Tuning a helical minibinder against calpastatin

This site on calpastatin asks a binder to cover exposed hydrophobic side chains while also dealing with an arginine and the polar backbone of the neighboring loops. The design examined here was a 71-residue minibinder that faced the site with its third and fourth helices. All structures were computed, and each change in binding reflects how a structure prediction model rated that variant's interface, with nothing measured.

Target sequence: MEQRPQERMEGLDRFVAAQEKSWETALGELRAGQKTSHWMWWIFPQLAALGRSPTAKAFGLTGLEEAREYLAHPLLGPRLVEAARAMLAHAGRPPEAILGAVDAMKLRSSATLFAALPDAPPEFRALLEAFWDGQGDPLTRDLIRQASS

Starting binder: MTPAERFKRRARGASAREKLRIFKEEYERGRREGASKRALEDLMAYFLKEMRLSKDDEIEQQGEEYVDQQL

Folding the sequences together gives this model.
């Protein structure tokens, strides 16, 4: 009897791999205030349960523990904070003007998730304050609440 | 009317399958007629919210896949 490897590109390595060719482009577009290429799923991750597409499932986080691991990751954590800061430089503009309406919703969901962590970097609450009057994504809040029941 | 406004009117009371069809039609029409990027993204965002409410997992998945291909 032979066990197949249970690993495919799973865990946080999938984000590292996706960012290998896209990180500098994503950061540059954020700094410029205009997203023009496809990178939202792995630069600002959200809960997997929010989406149904294969990509949403592949790059979705399972919950607060994986979000904590993401922030603790020596590459991914600092990059997420740096991306958040790049977006914050555009406070005062509608987030839809920078990201488009669909990806602005993803940013709100992502910031809500990471802001819910104990000792969360302040950038995630700051994103919600700058762009959504401090209001998080209620679907993300409900999913977090359900998981801790 | 914007693509989102046309979608809202046509999709009122429609099933999830009909909403997906109408969305694709209005998205393609908007592209053909030169609707702005913002107008097309507003349509996509509204459509995704509608699919969340539909409770039809297969149609929701198809709709999300279509939107993701456009982004």
């Amino acid at each position: 009897m032979e066990q197949r490897p249970q690993e495919r590109m799973e865990g946080l390595d999938r984000f590292v791999a996706a960012q290998e060719k896209s990180w500098e482009t994503a950061l540059g577009e954020l700094r410029a205030g205009q997203k023009t290429s496809h990178w939202m799923w792995w630069i600002f991750p959200q809960l997997a349960a929010l989406g149904r597409s294969p990509t949403a499932k592949a790059f979705g986080l399972t919950g607060l523990e994986e979000a904590r691991e993401y922030l603790a990751h020596p590459l991914l954590g600092p990059r997420l904070v740096e991306a958040a800061r790049a977006m914050l430089a555009h406070a005062g503009r509608p987030p839809e003007a920078i990201l488009g309406a669909v990806d602005a919703m993803k940013l709100r969901s992502s910031a809500t998730l990471f802001a819910a962590l104990p000792d969360a970097p302040p950038e995630f609450r700051a994103l919600l304050e700058a762009f959504w009057d401090g209001q998080g994504d209620p679907l993300t809040r409900d999913l977090i609440r359900q998981a801790s029941s | 009317m914007t693509p989102a406004e046309r979608f809202k009117r046509r999709a009122r009371g429609a099933s999830a399958r009909e909403k997906l069809r109408i969305f694709k039609e209005e998205y393609e029409r908007g592209r053909r007629e030169g609707a702005s990027k913002r107008a097309l993204e507003d349509l996509m965002a509204y459509f995704l919210k509608e699919m969340r409410l539909s409770k039809d997992d297969e149609i929701e998945q198809q709709g999300e896949e279509y939107v993701d291909q456009q982004l």

Each step made one or two swaps in the binder and was compared with the parent sequence, the best design up to that point. Both chains began with an arginine at position 52, so it pays to watch which one is meant.

The first step was Glu41→Phe, at a third-helix position that lay against target Gly100. Computed binding fell sharply, and the model could no longer place the binder with confidence. This stretch of target exposes backbone, which probably suits a flexible polar side chain better than a rigid ring.

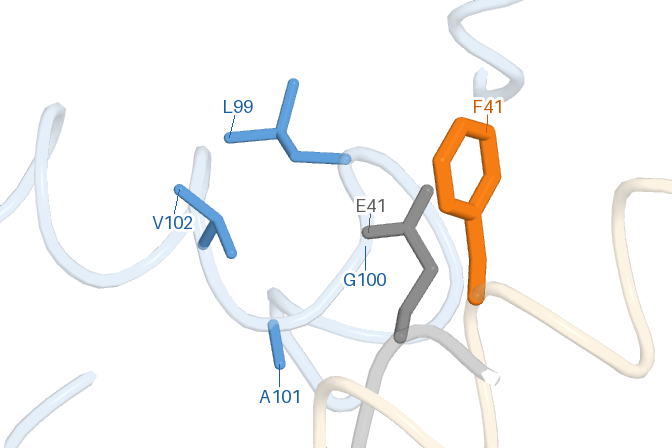
Glu41→Phe beside target Leu99, Gly100, Ala101 and Val102, with the old side chain gray, the new one orange and target residues blue. Dashes in these pictures mark polar contacts in a single prediction; a bond that most other predictions lack is treated as absent in the text.

Asp57→Gln replaced a fourth-helix residue that formed a salt bridge with target Arg52. Computed binding held about level, and the parent sequence stayed. Gln57 still rested on the arginine, while binder Glu41 lost touch with target Gly100. The salt bridge appeared dispensable.

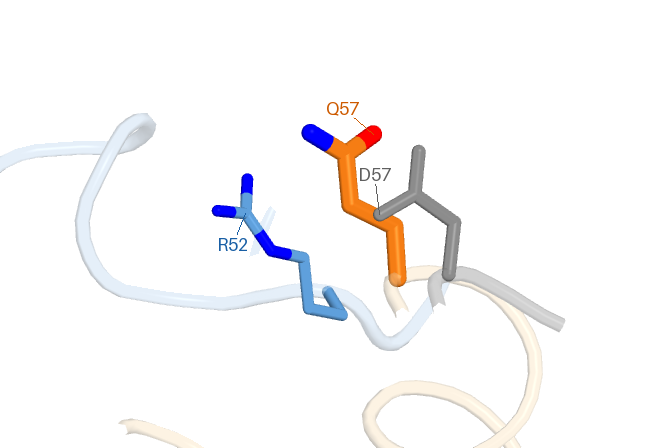
Asp57→Gln next to target Arg52.

Next came Arg52→Ala. The binder's arginine had hydrogen-bonded to the backbone of target Leu50 and packed against target Leu139. Computed binding went down, with no dependable pose. Alanine presumably lacked the reach for either contact.

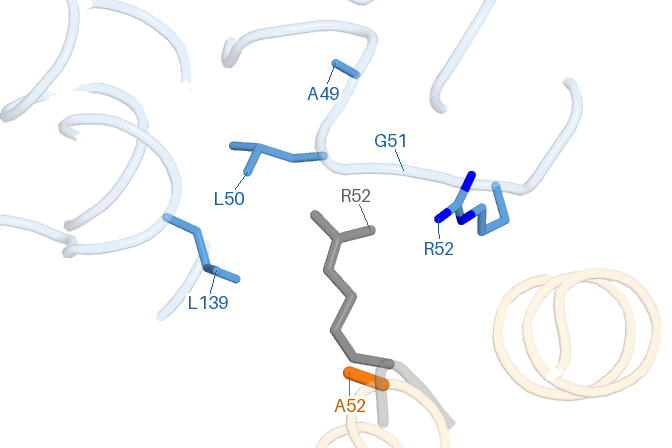
Arg52→Ala near target Leu50, Gly51 and Leu139.

Ala45→Gly + Leu53→Ala changed one residue that sat against target Ala101 and one with no consistent target contact. The result was a large drop in computed binding and an uncertain placement. Glycine can loosen a helix, and the leucine may have supported the binder's fold, so either swap could have been responsible.

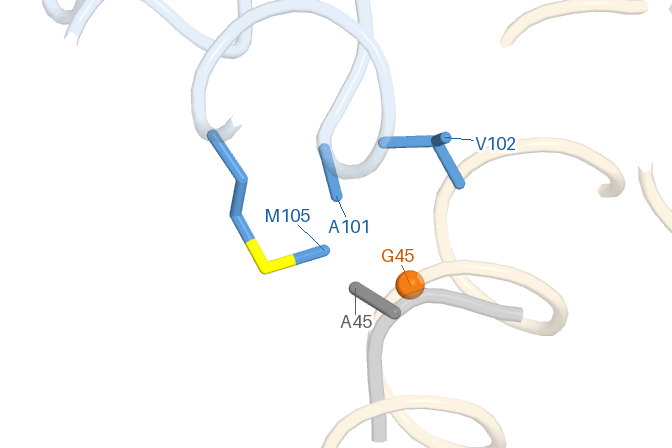
Ala45→Gly facing target Ala101, Val102 and Met105.

Ala45→Leu + Asp68→Ser enlarged that same alanine and shortened an aspartate that both touched and hydrogen-bonded to target Trp41. Computed binding went far down, again without a reliable pose. Crowding near target Ala101 and loss of the tryptophan contact were both plausible causes.

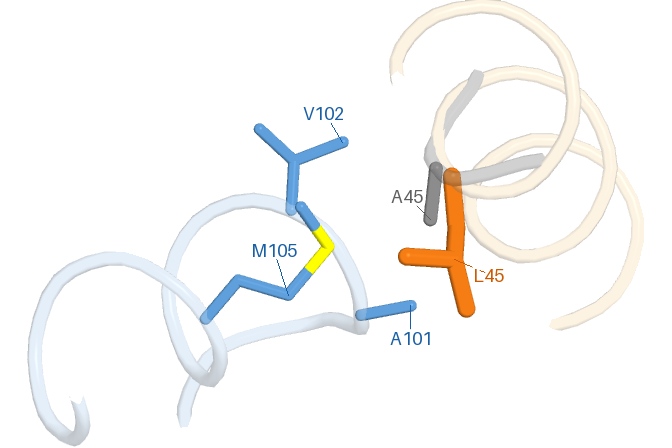
Ala45→Leu overlaid on the parent's pose, with target Ala101, Val102 and Met105.

Asp68→Thr altered the partner of target Trp41 on its own. Computed binding dropped steeply, and the model found no convincing arrangement. Threonine is short, branched and uncharged, and likely could not stand in for the carboxylate. The starting design was still the parent sequence.

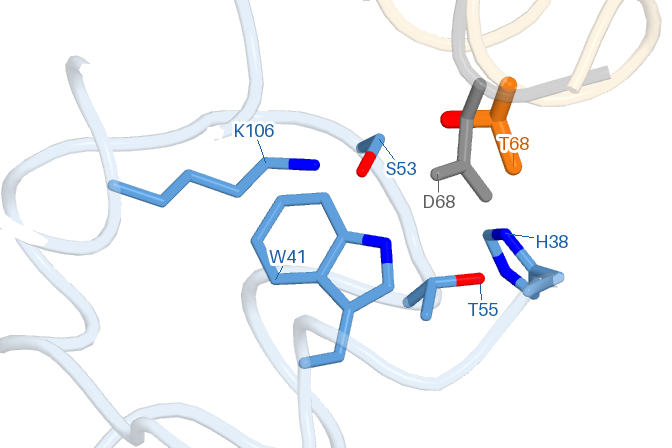
Asp68→Thr overlaid on the parent's pose, near target Trp41, Ser53 and Thr55.

Glu60→Gln neutralized another residue that lay along target Arg52 and formed a salt bridge with it. Computed binding rose substantially, and this variant became the parent sequence. Gln60 kept the packing and added a hydrogen bond to the backbone of target Leu50. An amide can donate a hydrogen bond where a carboxylate cannot, which may explain the gain. It came even though binder Glu64 stopped packing against target Arg52, and binder Glu65 against target Ser53.

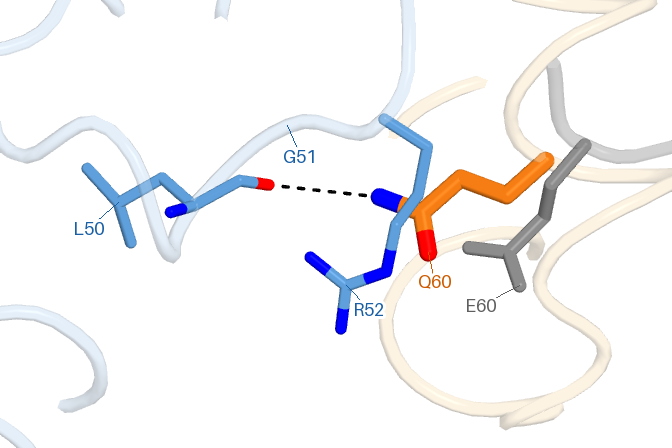
Glu60→Gln beside target Leu50, Gly51 and Arg52.

Leu48→Val + Glu65→Asp shortened two side chains, which had rested on target Val102 and Pro54 respectively. Computed binding fell a long way. Val48 lay against target Met105 instead, and Asp65 only grazed target Ser53 and Pro54. Uncovering Val102 was a reasonable suspect, though the two swaps were not separated.

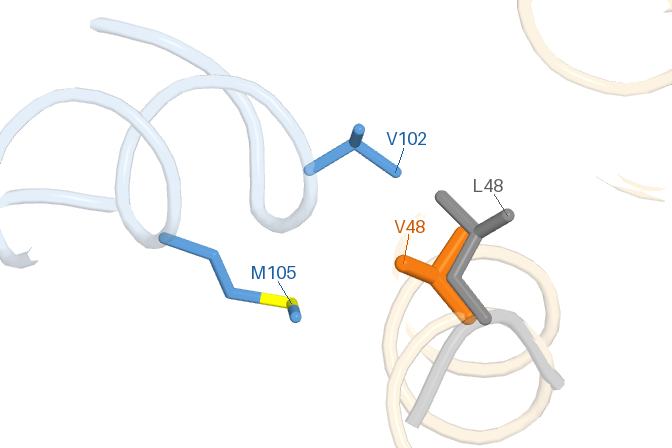
Leu48→Val with target Val102 and Met105.

Arg52→His returned to the binder's arginine, which in this parent packed against target Leu139. There was a large fall in computed binding. Histidine still reached the leucine, but binder Gln60 lost its hydrogen bond to target Leu50. The long, flexible arginine may have allowed a local fit that a ring did not.

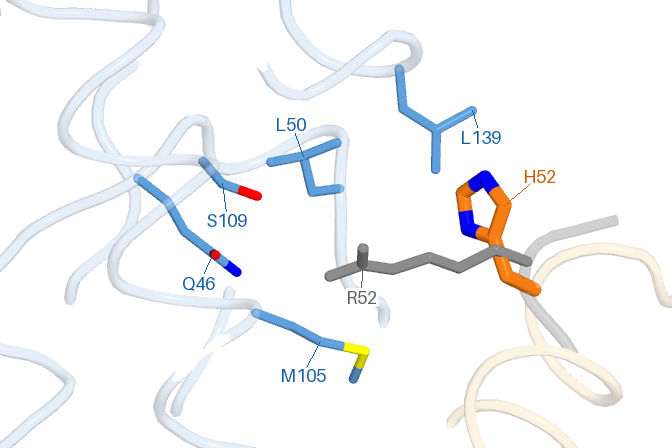
Arg52→His among target Gln46, Leu50, Met105 and Leu139.

Asp42→Ala + Glu65→Val removed two acids, the first just brushing target Ala101 and the second lying on target Pro54. Computed binding went up, and both swaps were carried forward. Neither new residue made more than glancing contact, but their neighbors shifted. Binder Glu64 packed against target Arg52 again, Asp68 moved its hydrogen bond from target Trp41 to Ser53, and Val67 left target Val102. Shedding charge at the rim may have helped, but neither swap could be credited alone.

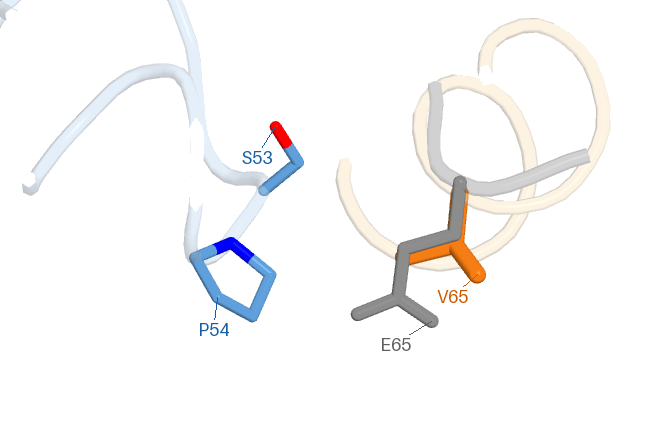
Glu65→Val near target Ser53 and Pro54.

Leu71→Val trimmed the binder's C-terminal residue, which sat on target Val102. Computed binding declined, so leucine stayed. Val71 still touched Val102, and binder Val67 regained its contact there, so the contacts offered no clear explanation.

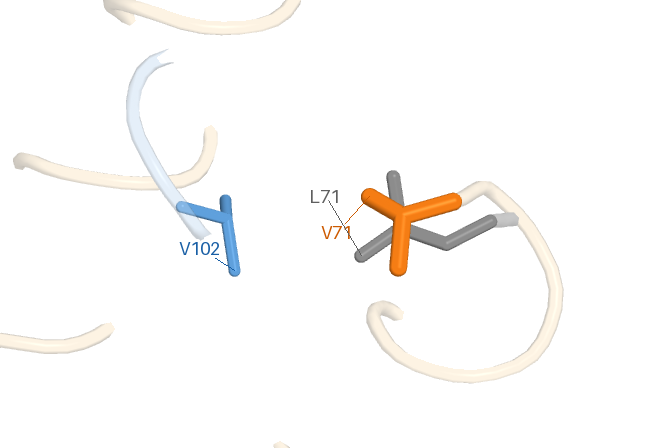
Leu71→Val against target Val102.

Asp68→Glu added one methylene to the residue now hydrogen-bonded to target Ser53. Computed binding climbed strongly, giving a new parent sequence. Glu68 kept the serine hydrogen bond and also packed against target Trp41. The extra length apparently let one side chain serve both partners.

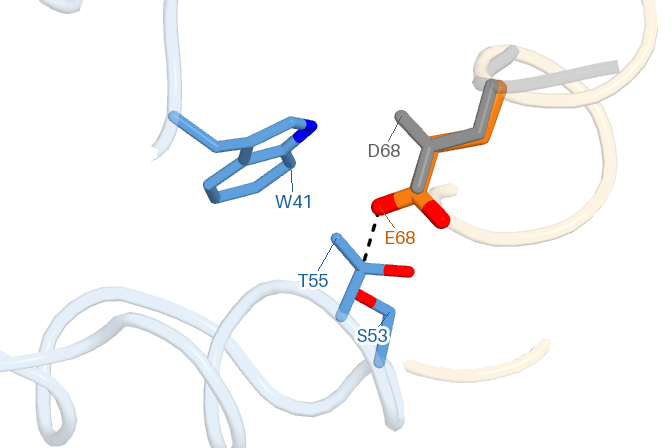
Asp68→Glu with target Trp41, Ser53 and Thr55.

Asp57→Pro replaced the acid that packed against target Arg52 and paired with its charge. Computed binding was essentially unchanged, and the swap was not kept. Pro57 still touched the arginine. Elsewhere, the backbone of binder Leu71 gained a hydrogen bond to target His38, and binder Glu41 came away from target Gly100. Position 57 lies near the start of its helix, where proline is more easily accommodated, and once again the charge seemed unnecessary.

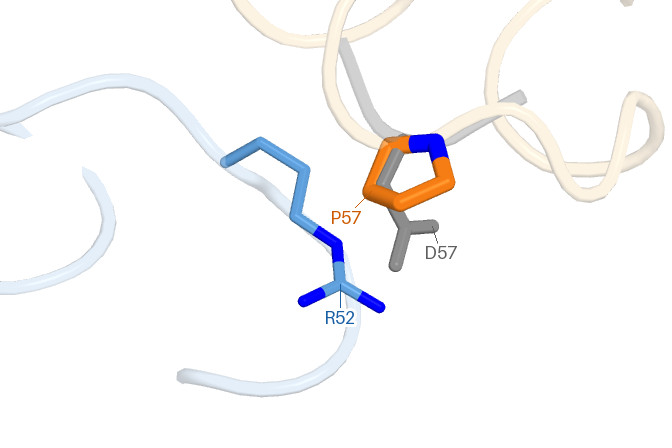
Asp57→Pro next to target Arg52.

Leu48→Glu put an acid where leucine had covered target Val102. Computed binding plunged, and no trustworthy pose emerged. Burying a charge against a nonpolar side chain is costly, and this position seemed to need a hydrophobic residue.

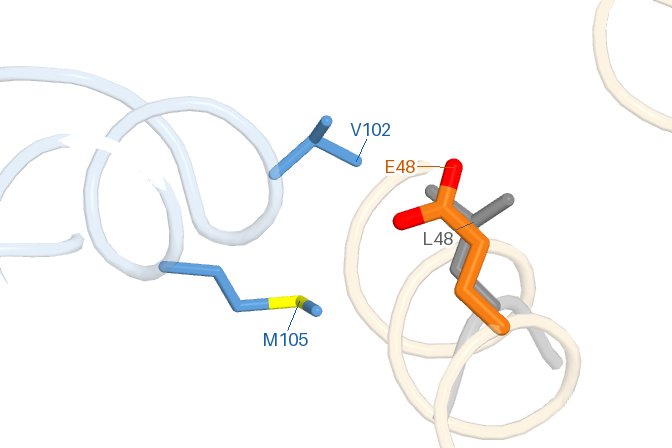
Leu48→Glu overlaid on the parent's pose, with target Val102 and Met105.

Glu41→Gln + Glu68→Asp changed two glutamates. Glu41 had touched target Gly100 and hydrogen-bonded to the Ala101 backbone, while Glu68 had spanned target Trp41 and Ser53. Computed binding went down. Gln41 kept its contacts and added a hydrogen bond to the backbone of target Val102, whereas Asp68 merely skimmed target Trp41, Ser53 and Thr55. Given the earlier gain from lengthening position 68, shortening it was the likelier cause.

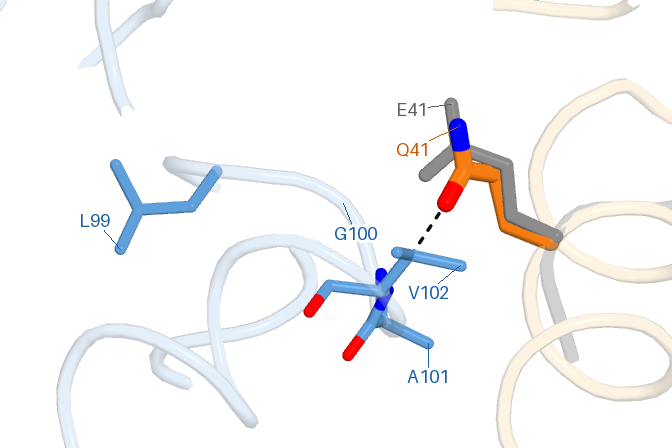
Glu41→Gln beside target Leu99, Gly100, Ala101 and Val102.

Glu68→Lys reversed the charge on the side chain contacting target Trp41 and Ser53. A steep loss of computed binding followed, with the binder's placement in doubt. Lysine has length but cannot accept a hydrogen bond at its tip, suggesting that this position needed the carboxylate as well as the reach.

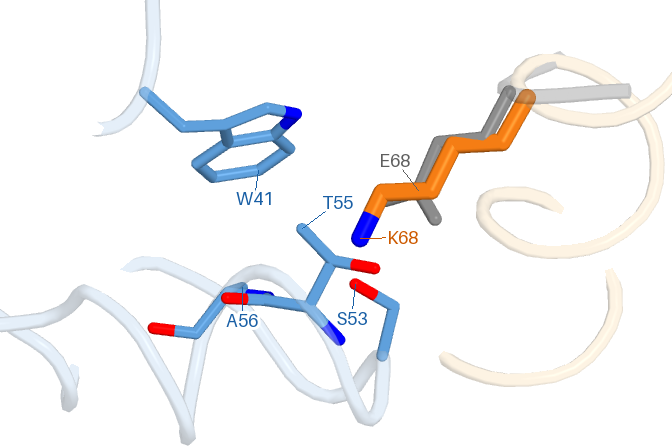
Glu68→Lys overlaid on the parent's pose, near target Trp41, Ser53 and Thr55.

Lys49→Glu reversed a charge on the third helix, where lysine lay against target Met105. Computed binding hardly moved, and the parent sequence was retained. Glu49 made only light contact with the methionine, so neither that packing nor the positive charge seemed to contribute much.

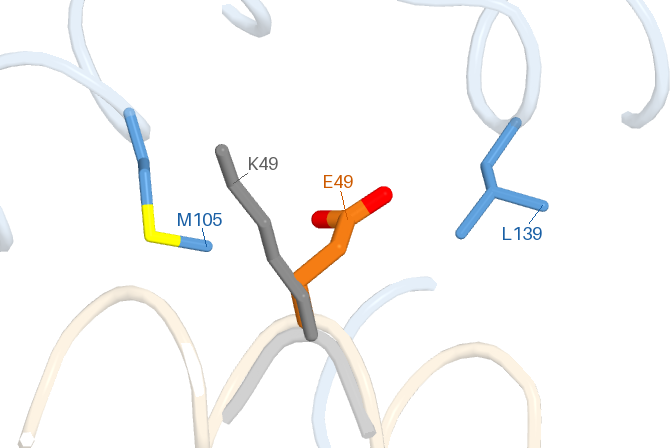
Lys49→Glu near target Met105 and Leu139.

Arg52→Trp + Leu71→Val altered the binder's contacts with target Leu139 and Val102 respectively. Computed binding went down heavily. Trp52 packed against target Leu50 and Leu139 and hydrogen-bonded to the Leu50 backbone, but Val71 had no stable contact, and binder Glu41 lost its hold on target Gly100 and Ala101. The bulky ring may have tilted the binder, although Leu71→Val had already been unfavorable alone.

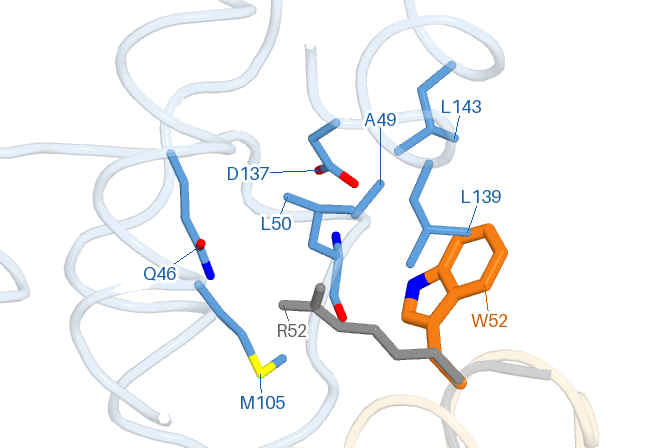
Arg52→Trp among target Gln46, Leu50, Met105, Asp137 and Leu139.

Gln61→Asp introduced an acid at a position that packed against target Arg52. Computed binding dropped sharply, and the model settled on no clear pose. Despite the nearby positive charge, aspartate may have been too short to preserve the packing, and it is also a poorer helix former.

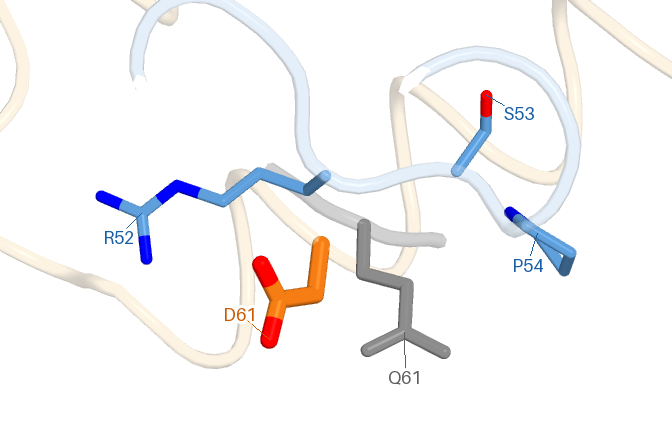
Gln61→Asp near target Arg52, Ser53 and Pro54.

The best design overall carried Asp42→Ala + Glu60→Gln + Glu65→Val + Asp68→Glu. Its computed binding was far above that of the starting design, and its interface was predicted with confidence.

Final binder: MTPAERFKRRARGASAREKLRIFKEEYERGRREGASKRALEALMAYFLKEMRLSKDDEIQQQGEVYVEQQL

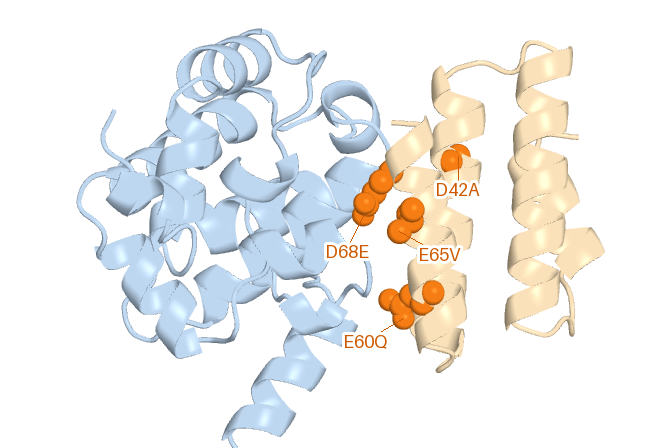
The final complex, with the target pale blue, the binder pale orange and the side chains that differ from the start shown as orange spheres.

The predictions favored a binder that combined hydrophobic cover with well-placed polar groups. Around target Ala101 and Val102, that meant leucines at binder positions 48 and 71, with a polar residue at 41 facing the backbone. Ala45 also sat here, though it was only changed in pairs. Near target Leu139, arginine at binder position 52 did better than each replacement tried.

Along the target loop from Leu50 to Ser53, the predictions favored glutamine at binder position 60 for a backbone hydrogen bond, glutamine at 61 for packing against target Arg52, and glutamate at 68 to reach both Ser53 and Trp41. Binder Glu64 also hydrogen-bonded to this loop but was never varied. Positions 49 and 57 were tolerant, and removing the acids at 42 and 65 together helped.

The choices to avoid, by these predictions, were a charge at 48, rings at 41 or 52, shorter side chains at 68 or 71, a positive charge at 68, and aspartate at 61. The target's arginine did not simply call for more acids, and the modelled interface gained most from side chains with the right reach and hydrogen-bonding groups.